# Designing a nanobody against the KEOPS complex Pcc1-like subunit

The target is the KEOPS complex Pcc1-like subunit from a Euryarchaeota archaeon.

Target sequence: MQKAFLEFHHPRADVIERALKPESAEPMPKTSVRISKDGDRITLDIESQDMNGLRAAINSYLRWIDMTVRITDRIGE

Starting nanobody, numbered sequentially along the chain: QVQLQESGGGLVQAGGSLRLSCTASGRPSSDYAMGWFRQAPGKDREFVAAINLADGRADNAGSVKGRFTISRDNAKNTVYLQMNSLKPEDTAVYYCAAAQSGSFALYFIYLYWGQGTQVTVSS

Backbone model:
């Protein structure tokens, strides 16, 4: 079992977490992602049976987080 | 690749204190962070505390704020977790973890893990 934790902060963590939760429910082969929030800190607990699955999940979520943050920042202007 | 060695776990009475140490080898870039995670039996792994090794900023989970303090000794490539006012709920395996910075230094990705050290708090 391969494990990673992704961590970042955002002033609108409540909005970001809600936006990311539907994606975390999508099935990935042999991979699970759990999202949580503590104040303005968002963490993703990523587990996969192999390193290829772990790397793919990390890359997918980094892209999704980047888009979600950009959208959230634009709406708040 | 970063290699992590934890020490300092053990059995302690409720209200007591422990200090965990984690020494890293294979030093990364200035965006490097180290932290502590824990896992109790039957529960998910959870974030406890982390420190940015470049600027020394620390972050604690809400559940341990005011009781646990993370610190660093960059000359020794070591981070410490001072755990005070321990409760039975703090019983877990504590893992040291190391992160490389993500895109534009906005994220930490903890990929390097120690073997874990058991902390047991008896009532």
């Amino acid at each position: 079992m391969q494990k990673a934790f992704l961590e970042f902060h955002h002033p609108r963590a409540d909005v970001i977490e809600r936006a990311l939760k539907p994606e975390s429910a999508e099935p990935m082969p042999k991979t699970s992602v759990r999202i949580s929030k503590d104040g303005d800190r968002i963490t993703l607990d990523i587990e996969s049976q192999d390193m290829n699955g772990l790397r793919a999940a990390i890359n997918s979520y980094l892209r999704w987080i980047d888009m979600t943050v950009r959208i959230t920042d634009r709406i708040g202007e | 690749q970063v290699q992590l060695q934890e020490s300092g776990g053990g059995l302690v009475q409720a209200g007591g204190s422990l200090r965990l140490s984690c020494t890293a080898s294979g030093r990364p870039s200035s965006d490097y962070a180290m932290g502590w995670f824990r896992q109790a039996p039957g529960k998910d792994r959870e974030f406890v505390a982390a420190i940015n090794l470049a600027d020394g900023r620390a972050d604690n989970a809400g559940s341990v704020k005011g009781r646990f303090t993370i610190s660093r000794d960059n000359a020794k490539n070591t981070v410490y977790l001072q755990m005070n006012s321990l409760k039975p709920e703090d019983t877990a395996v504590y893992y040291c973890a190391a992160a490389q910075s993500g895109s534009f230094a906005l994220y930490f990705i903890y990929l390097y893990w120690g073997q874990g050290t058991q902390v047991t708090v008896s009532s």

Nothing here is measured; every structure and every effect on binding is a prediction.

1. The predicted effect of Y107M on binding is favorable. In the binder's CDR3 loop, Tyr107 rests against a hydrophobic patch formed by the target's strand residues Leu6 and Phe8 and helix residues Leu62 and Ile65. Methionine keeps all four partners, while binder Phe104 now reaches target Ile65 and binder Ile109 reaches target Leu62. A flexible, nonpolar chain probably lets its neighbors settle closer. This mutant becomes the reference.

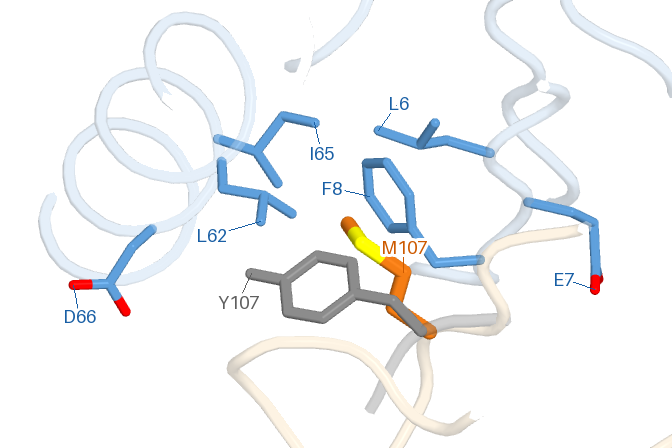
Y107M, with the old side chain gray, the new one orange, and target Leu6, Glu7, Phe8, Leu62, Ile65 and Asp66 blue. Here and below, any dashes link polar atoms that lie close in one sampled model; only those that persist from model to model count as bonds in the text.

2. With Y110L present, the binder's hold is expected to loosen greatly. Tyr110, also in CDR3, forms a backbone-to-backbone hydrogen bond with target Phe5 and lies against that residue. Leucine could in principle make the same bond, yet no reliable complex emerges, which suggests that the ring matters. The reference stays.

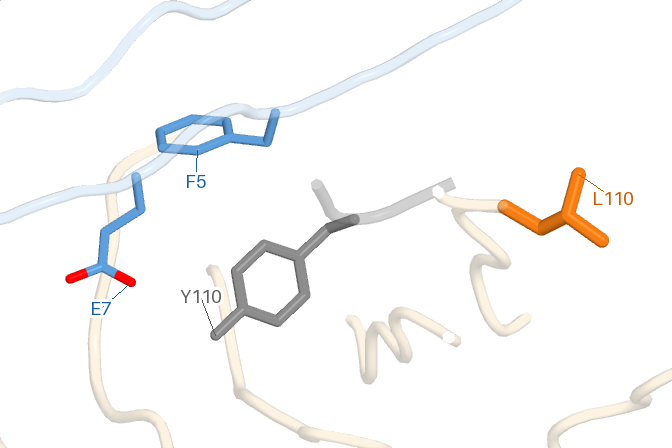
Y110L laid onto the reference pose, near target Phe5 and Glu7.

3. Following Y110I, the modelled complex is far less stable. Isoleucine generally suits extended backbones, but the binder again finds no convincing position on the target. Hydrophobicity alone seems insufficient beside target Phe5, and Tyr110 is kept.

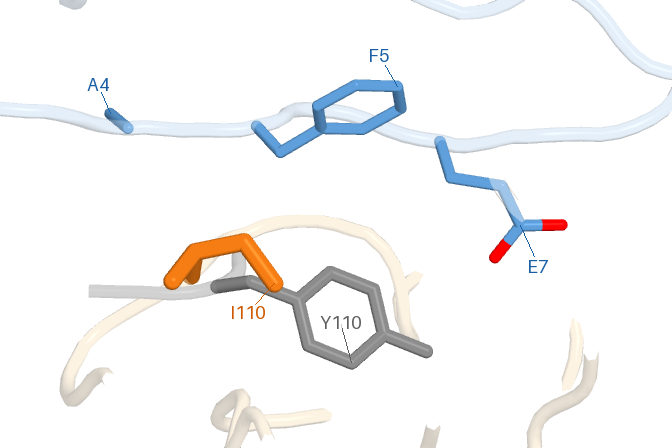
Y110I laid onto the reference pose, near target Ala4, Phe5 and Glu7.

4. L111M sharply reduces predicted binding. The binder's Leu111, late in CDR3, sits against target Ala4. Methionine is similarly nonpolar but longer and unbranched, and it leaves the binding mode uncertain. Leucine's shape may matter, although its modest contact hardly explains so large a loss. The change is dropped.

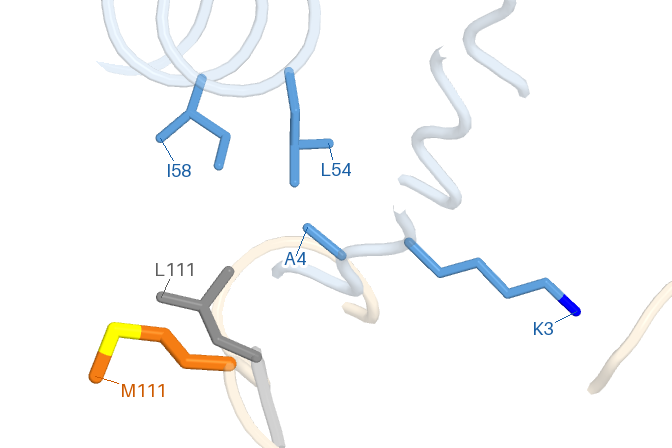
L111M laid onto the reference pose, near target Lys3, Ala4, Leu54 and Ile58.

5. Following I109L, the binder is predicted to bind much less tightly than the reference. Its CDR3 residue Ile109 nestles against target Leu6 and Leu62, whereas the leucine mutant has no dependable pose. The two side chains are isomers, so the likely issue is shape: branching next to the backbone may support both the extended loop and its fit. Ile109 stays.

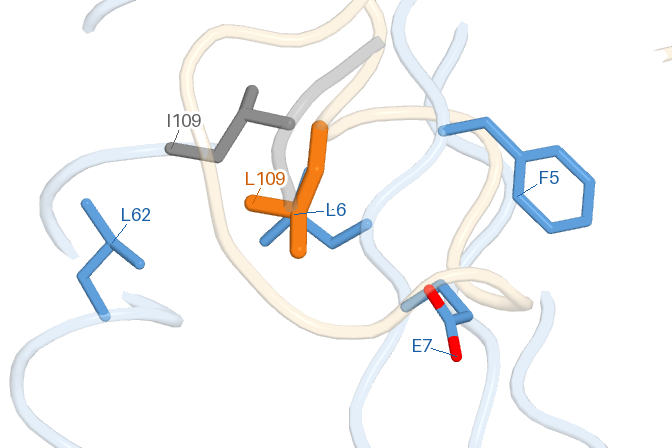
I109L laid onto the reference pose, near target Phe5, Leu6, Glu7 and Leu62.

6. The computed effect of L111R is strongly unfavorable. A long, positive side chain replaces the leucine beside target Ala4, and no trustworthy complex results. Charge may be unwelcome here, but methionine also fares badly, so losing leucine's shape could be explanation enough. The reference is unchanged.

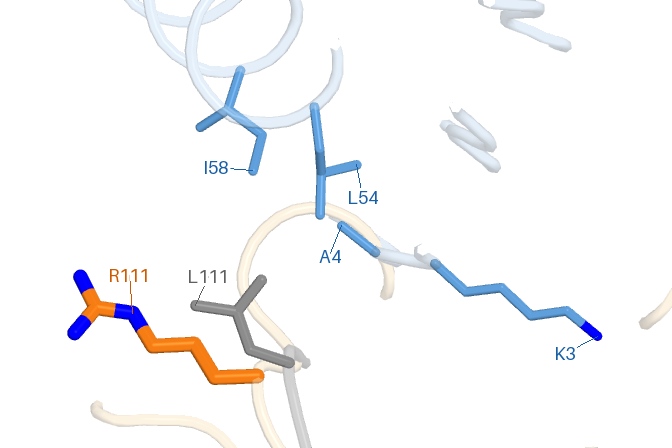
L111R laid onto the reference pose, near target Lys3, Ala4, Leu54 and Ile58.

7. With Y110A, the binder's predicted grip weakens greatly. Alanine removes nearly all of the side chain that covers target Phe5, and the binder cannot be placed with confidence. The backbone hydrogen bond apparently needs side-chain support, so tyrosine remains.

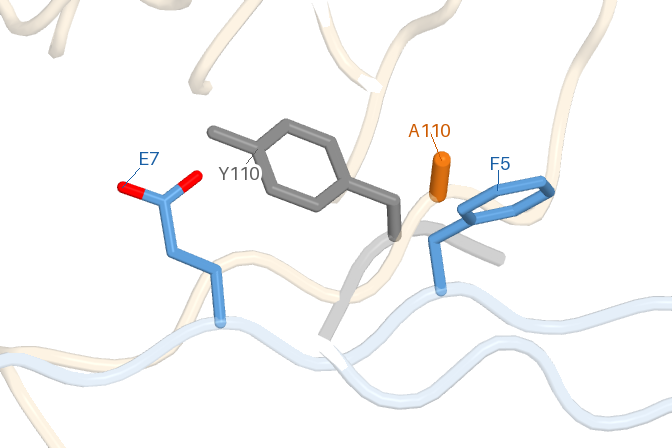
Y110A, shown with target Phe5 and Glu7.

8. After M107H, the complex is expected to be much less stable. Histidine still touches target Phe8 and Leu62 but loses Leu6 and Ile65. The contacts of binder Phe104 with target Ile65 and binder Ile109 with target Leu62 also disappear. A shorter, more polar ring probably covers this greasy patch less well than either methionine or tyrosine. Met107 is retained.

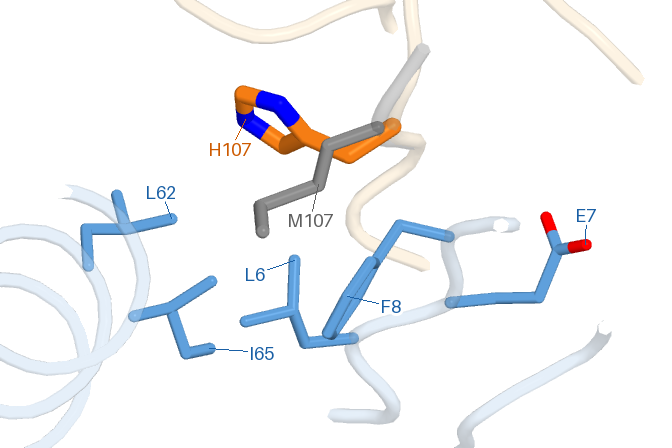
M107H, shown with target Leu6, Glu7, Phe8, Leu62 and Ile65.

9. Y110W leaves predicted binding essentially as it was. Tryptophan preserves both the backbone bond and the packing with target Phe5, and adds a hydrogen bond to target Glu7. Binder Arg45 also no longer sits close to the like-charged target Lys3, yet these differences bring no clear gain. Set beside leucine, isoleucine and alanine, the result suggests that position 110 needs an aromatic ring. The reference keeps tyrosine.

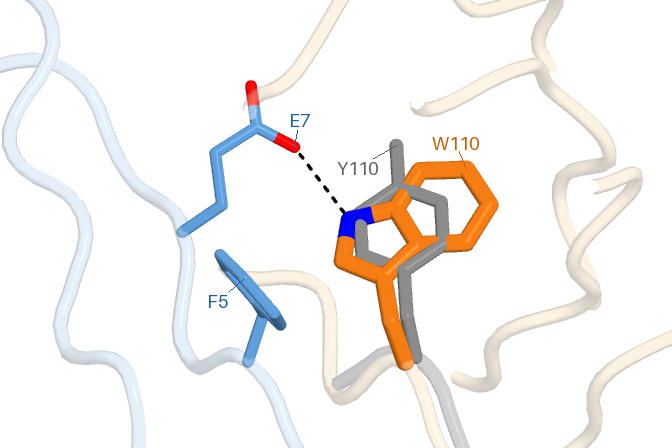
Y110W, shown with target Phe5 and Glu7.

10. Following A33R, the binder is expected to bind more tightly than the reference. Ala33, in CDR1, has no lasting contact with the target, whereas arginine reaches target Glu7 and forms a salt bridge. Binder Phe47 and Tyr110 now also lean on Glu7, and Tyr110 hydrogen-bonds to it. In exchange, binder Asp59 loses its hydrogen bond to target His9 and its salt bridge with target Arg41. Giving the glutamate a positive partner appears to outweigh those losses. This mutant, carrying A33R/Y107M, becomes the reference.

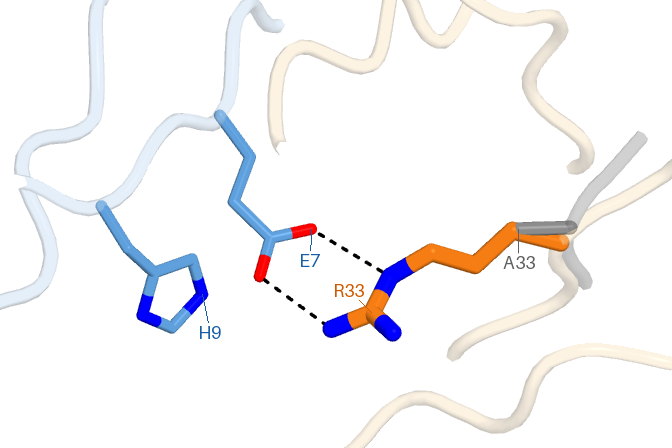
A33R, shown with target Glu7 and His9.

11. The modelled effect of L111Q is severely unfavorable. In the present reference, Leu111 only grazes target Lys3, Ala4 and Ile58, yet polar glutamine leaves the complex without a reliable arrangement. Such light contacts do not explain the sensitivity; leucine may instead help shape CDR3. The change is discarded.

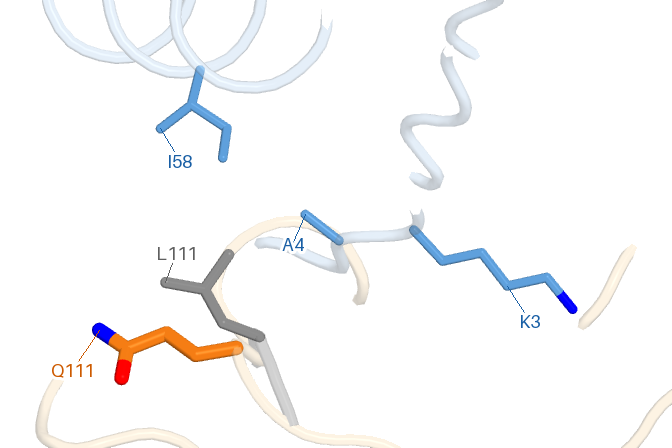
L111Q laid onto the reference pose, near target Lys3, Ala4 and Ile58.

12. With F108D, the computed hold on the target loosens drastically. Phe108, in CDR3, pairs its backbone with that of target Glu7, while the aspartate mutant has no credible pose. Repulsion from the glutamate is possible, but so is the loss of a ring that supports the loop. Phe108 stays.

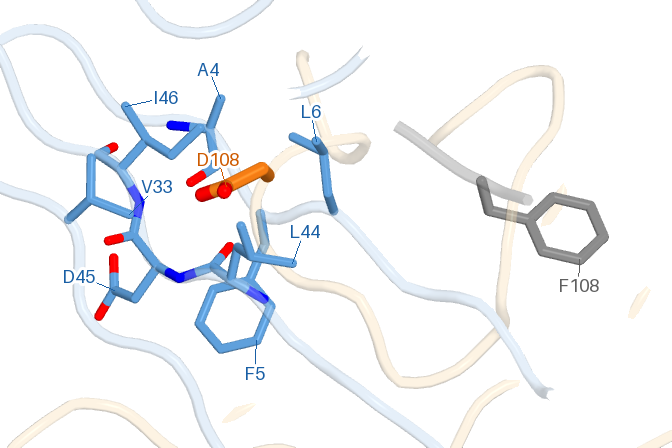
F108D laid onto the reference pose, with target Ala4, Phe5, Leu6, Val33, Leu44, Asp45 and Ile46.

13. Following F108A, the predicted complex is less stable. The backbone bond to target Glu7 survives, but binder Phe104 leaves target Phe8 and Ile65 and touches Leu62 instead. Binder Asp59 regains its salt bridge with target Arg41, and binder Leu111 settles against target Ala4, without making up the loss. The ring at 108 may therefore act indirectly, by positioning Phe104. The reference stands.

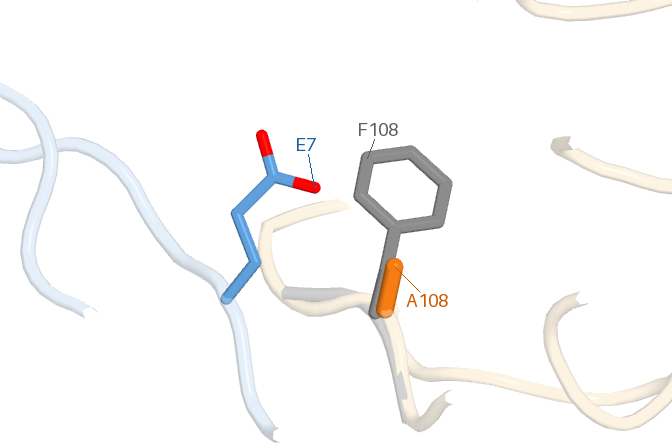
F108A, shown with target Glu7.

14. F108L greatly reduces modelled binding. Leucine keeps the backbone bond and even packs against target Glu7, but binder Phe47 loses its own contact there. Binder Phe104 again trades target Phe8 and Ile65 for Leu62, and binder Leu111 again meets target Ala4. Nonpolar bulk does not appear to replace the ring, though the contacts do not fully explain why leucine fares worse than alanine. The change is dropped.

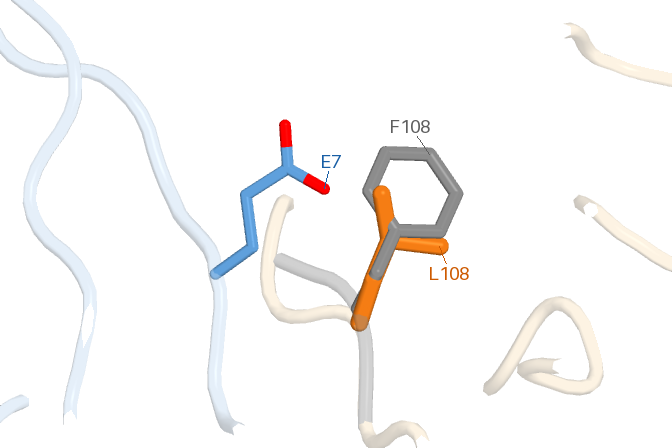
F108L, shown with target Glu7.

15. After R33H, the binder is predicted to bind less tightly than the reference. Histidine, shorter and mostly neutral, makes no persistent target contact. The salt bridge to target Glu7 goes, along with binder Phe47's packing and binder Tyr110's hydrogen bond there, and binder Phe104 loses target Phe8. Binder Asp59 recovers target His9 and Arg41, and binder Leu111 gains target Ala4, but the network around Glu7 seems more valuable. Arg33 remains.

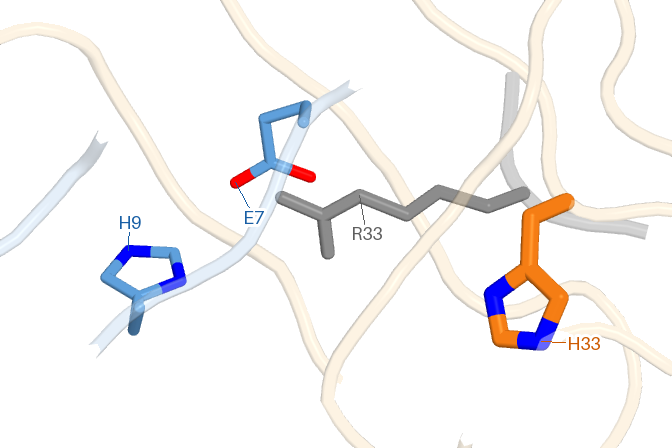
R33H, shown with target Glu7 and His9.

16. The predicted effect of L106G is favorable. This CDR3 position only brushes target Glu7, Phe8 and His9, whether it holds leucine or glycine. The one new contact lies elsewhere, a hydrogen bond involving the backbone between binder Arg45 and target Arg34. Glycine may let the loop relax, but the local contacts do not explain the gain. This mutant becomes the reference.

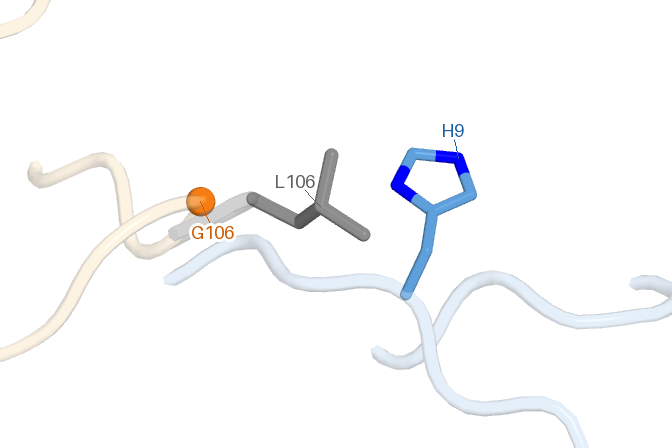
L106G, shown with target His9.

The best design overall carries A33R/L106G/Y107M. It is predicted to bind far better than the starting nanobody, with a confidently modelled interface.

Final sequence: QVQLQESGGGLVQAGGSLRLSCTASGRPSSDYRMGWFRQAPGKDREFVAAINLADGRADNAGSVKGRFTISRDNAKNTVYLQMNSLKPEDTAVYYCAAAQSGSFAGMFIYLYWGQGTQVTVSS

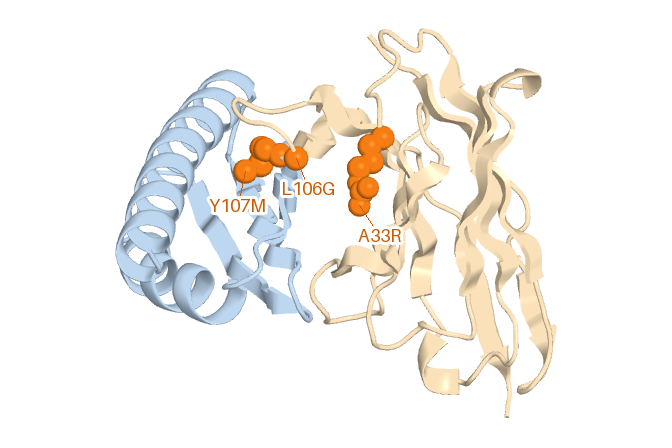
The final complex, with the target pale blue, the binder pale orange and the side chains that differ from the start as orange spheres.

The predictions favor a binder whose CDR3 runs along the target's strand, with positions 108 and 110 bonding to the backbones of target Glu7 and Phe5. They favor phenylalanine at 108, tyrosine or tryptophan at 110, isoleucine at 109 and leucine at 111. The target's hydrophobic patch of Leu6, Phe8, Ile58, Leu62 and Ile65 suits nonpolar partners, supplied by binder Phe104, Met107 and Ile109. Target Glu7 favors a long, positive side chain at binder position 33, and glycine is preferred to leucine at 106.

The binder's framework also contributes in the model, although no mutant tests it: Phe37, Arg45 and Trp113 gather around target Phe5, Asp44 forms a salt bridge with target Arg34, and Phe47 lies against target Glu7 and Arg41. The predictions argue against removing the rings at 108 or 110, placing histidine at 33 or 107, or making even conservative swaps at 109 and 111.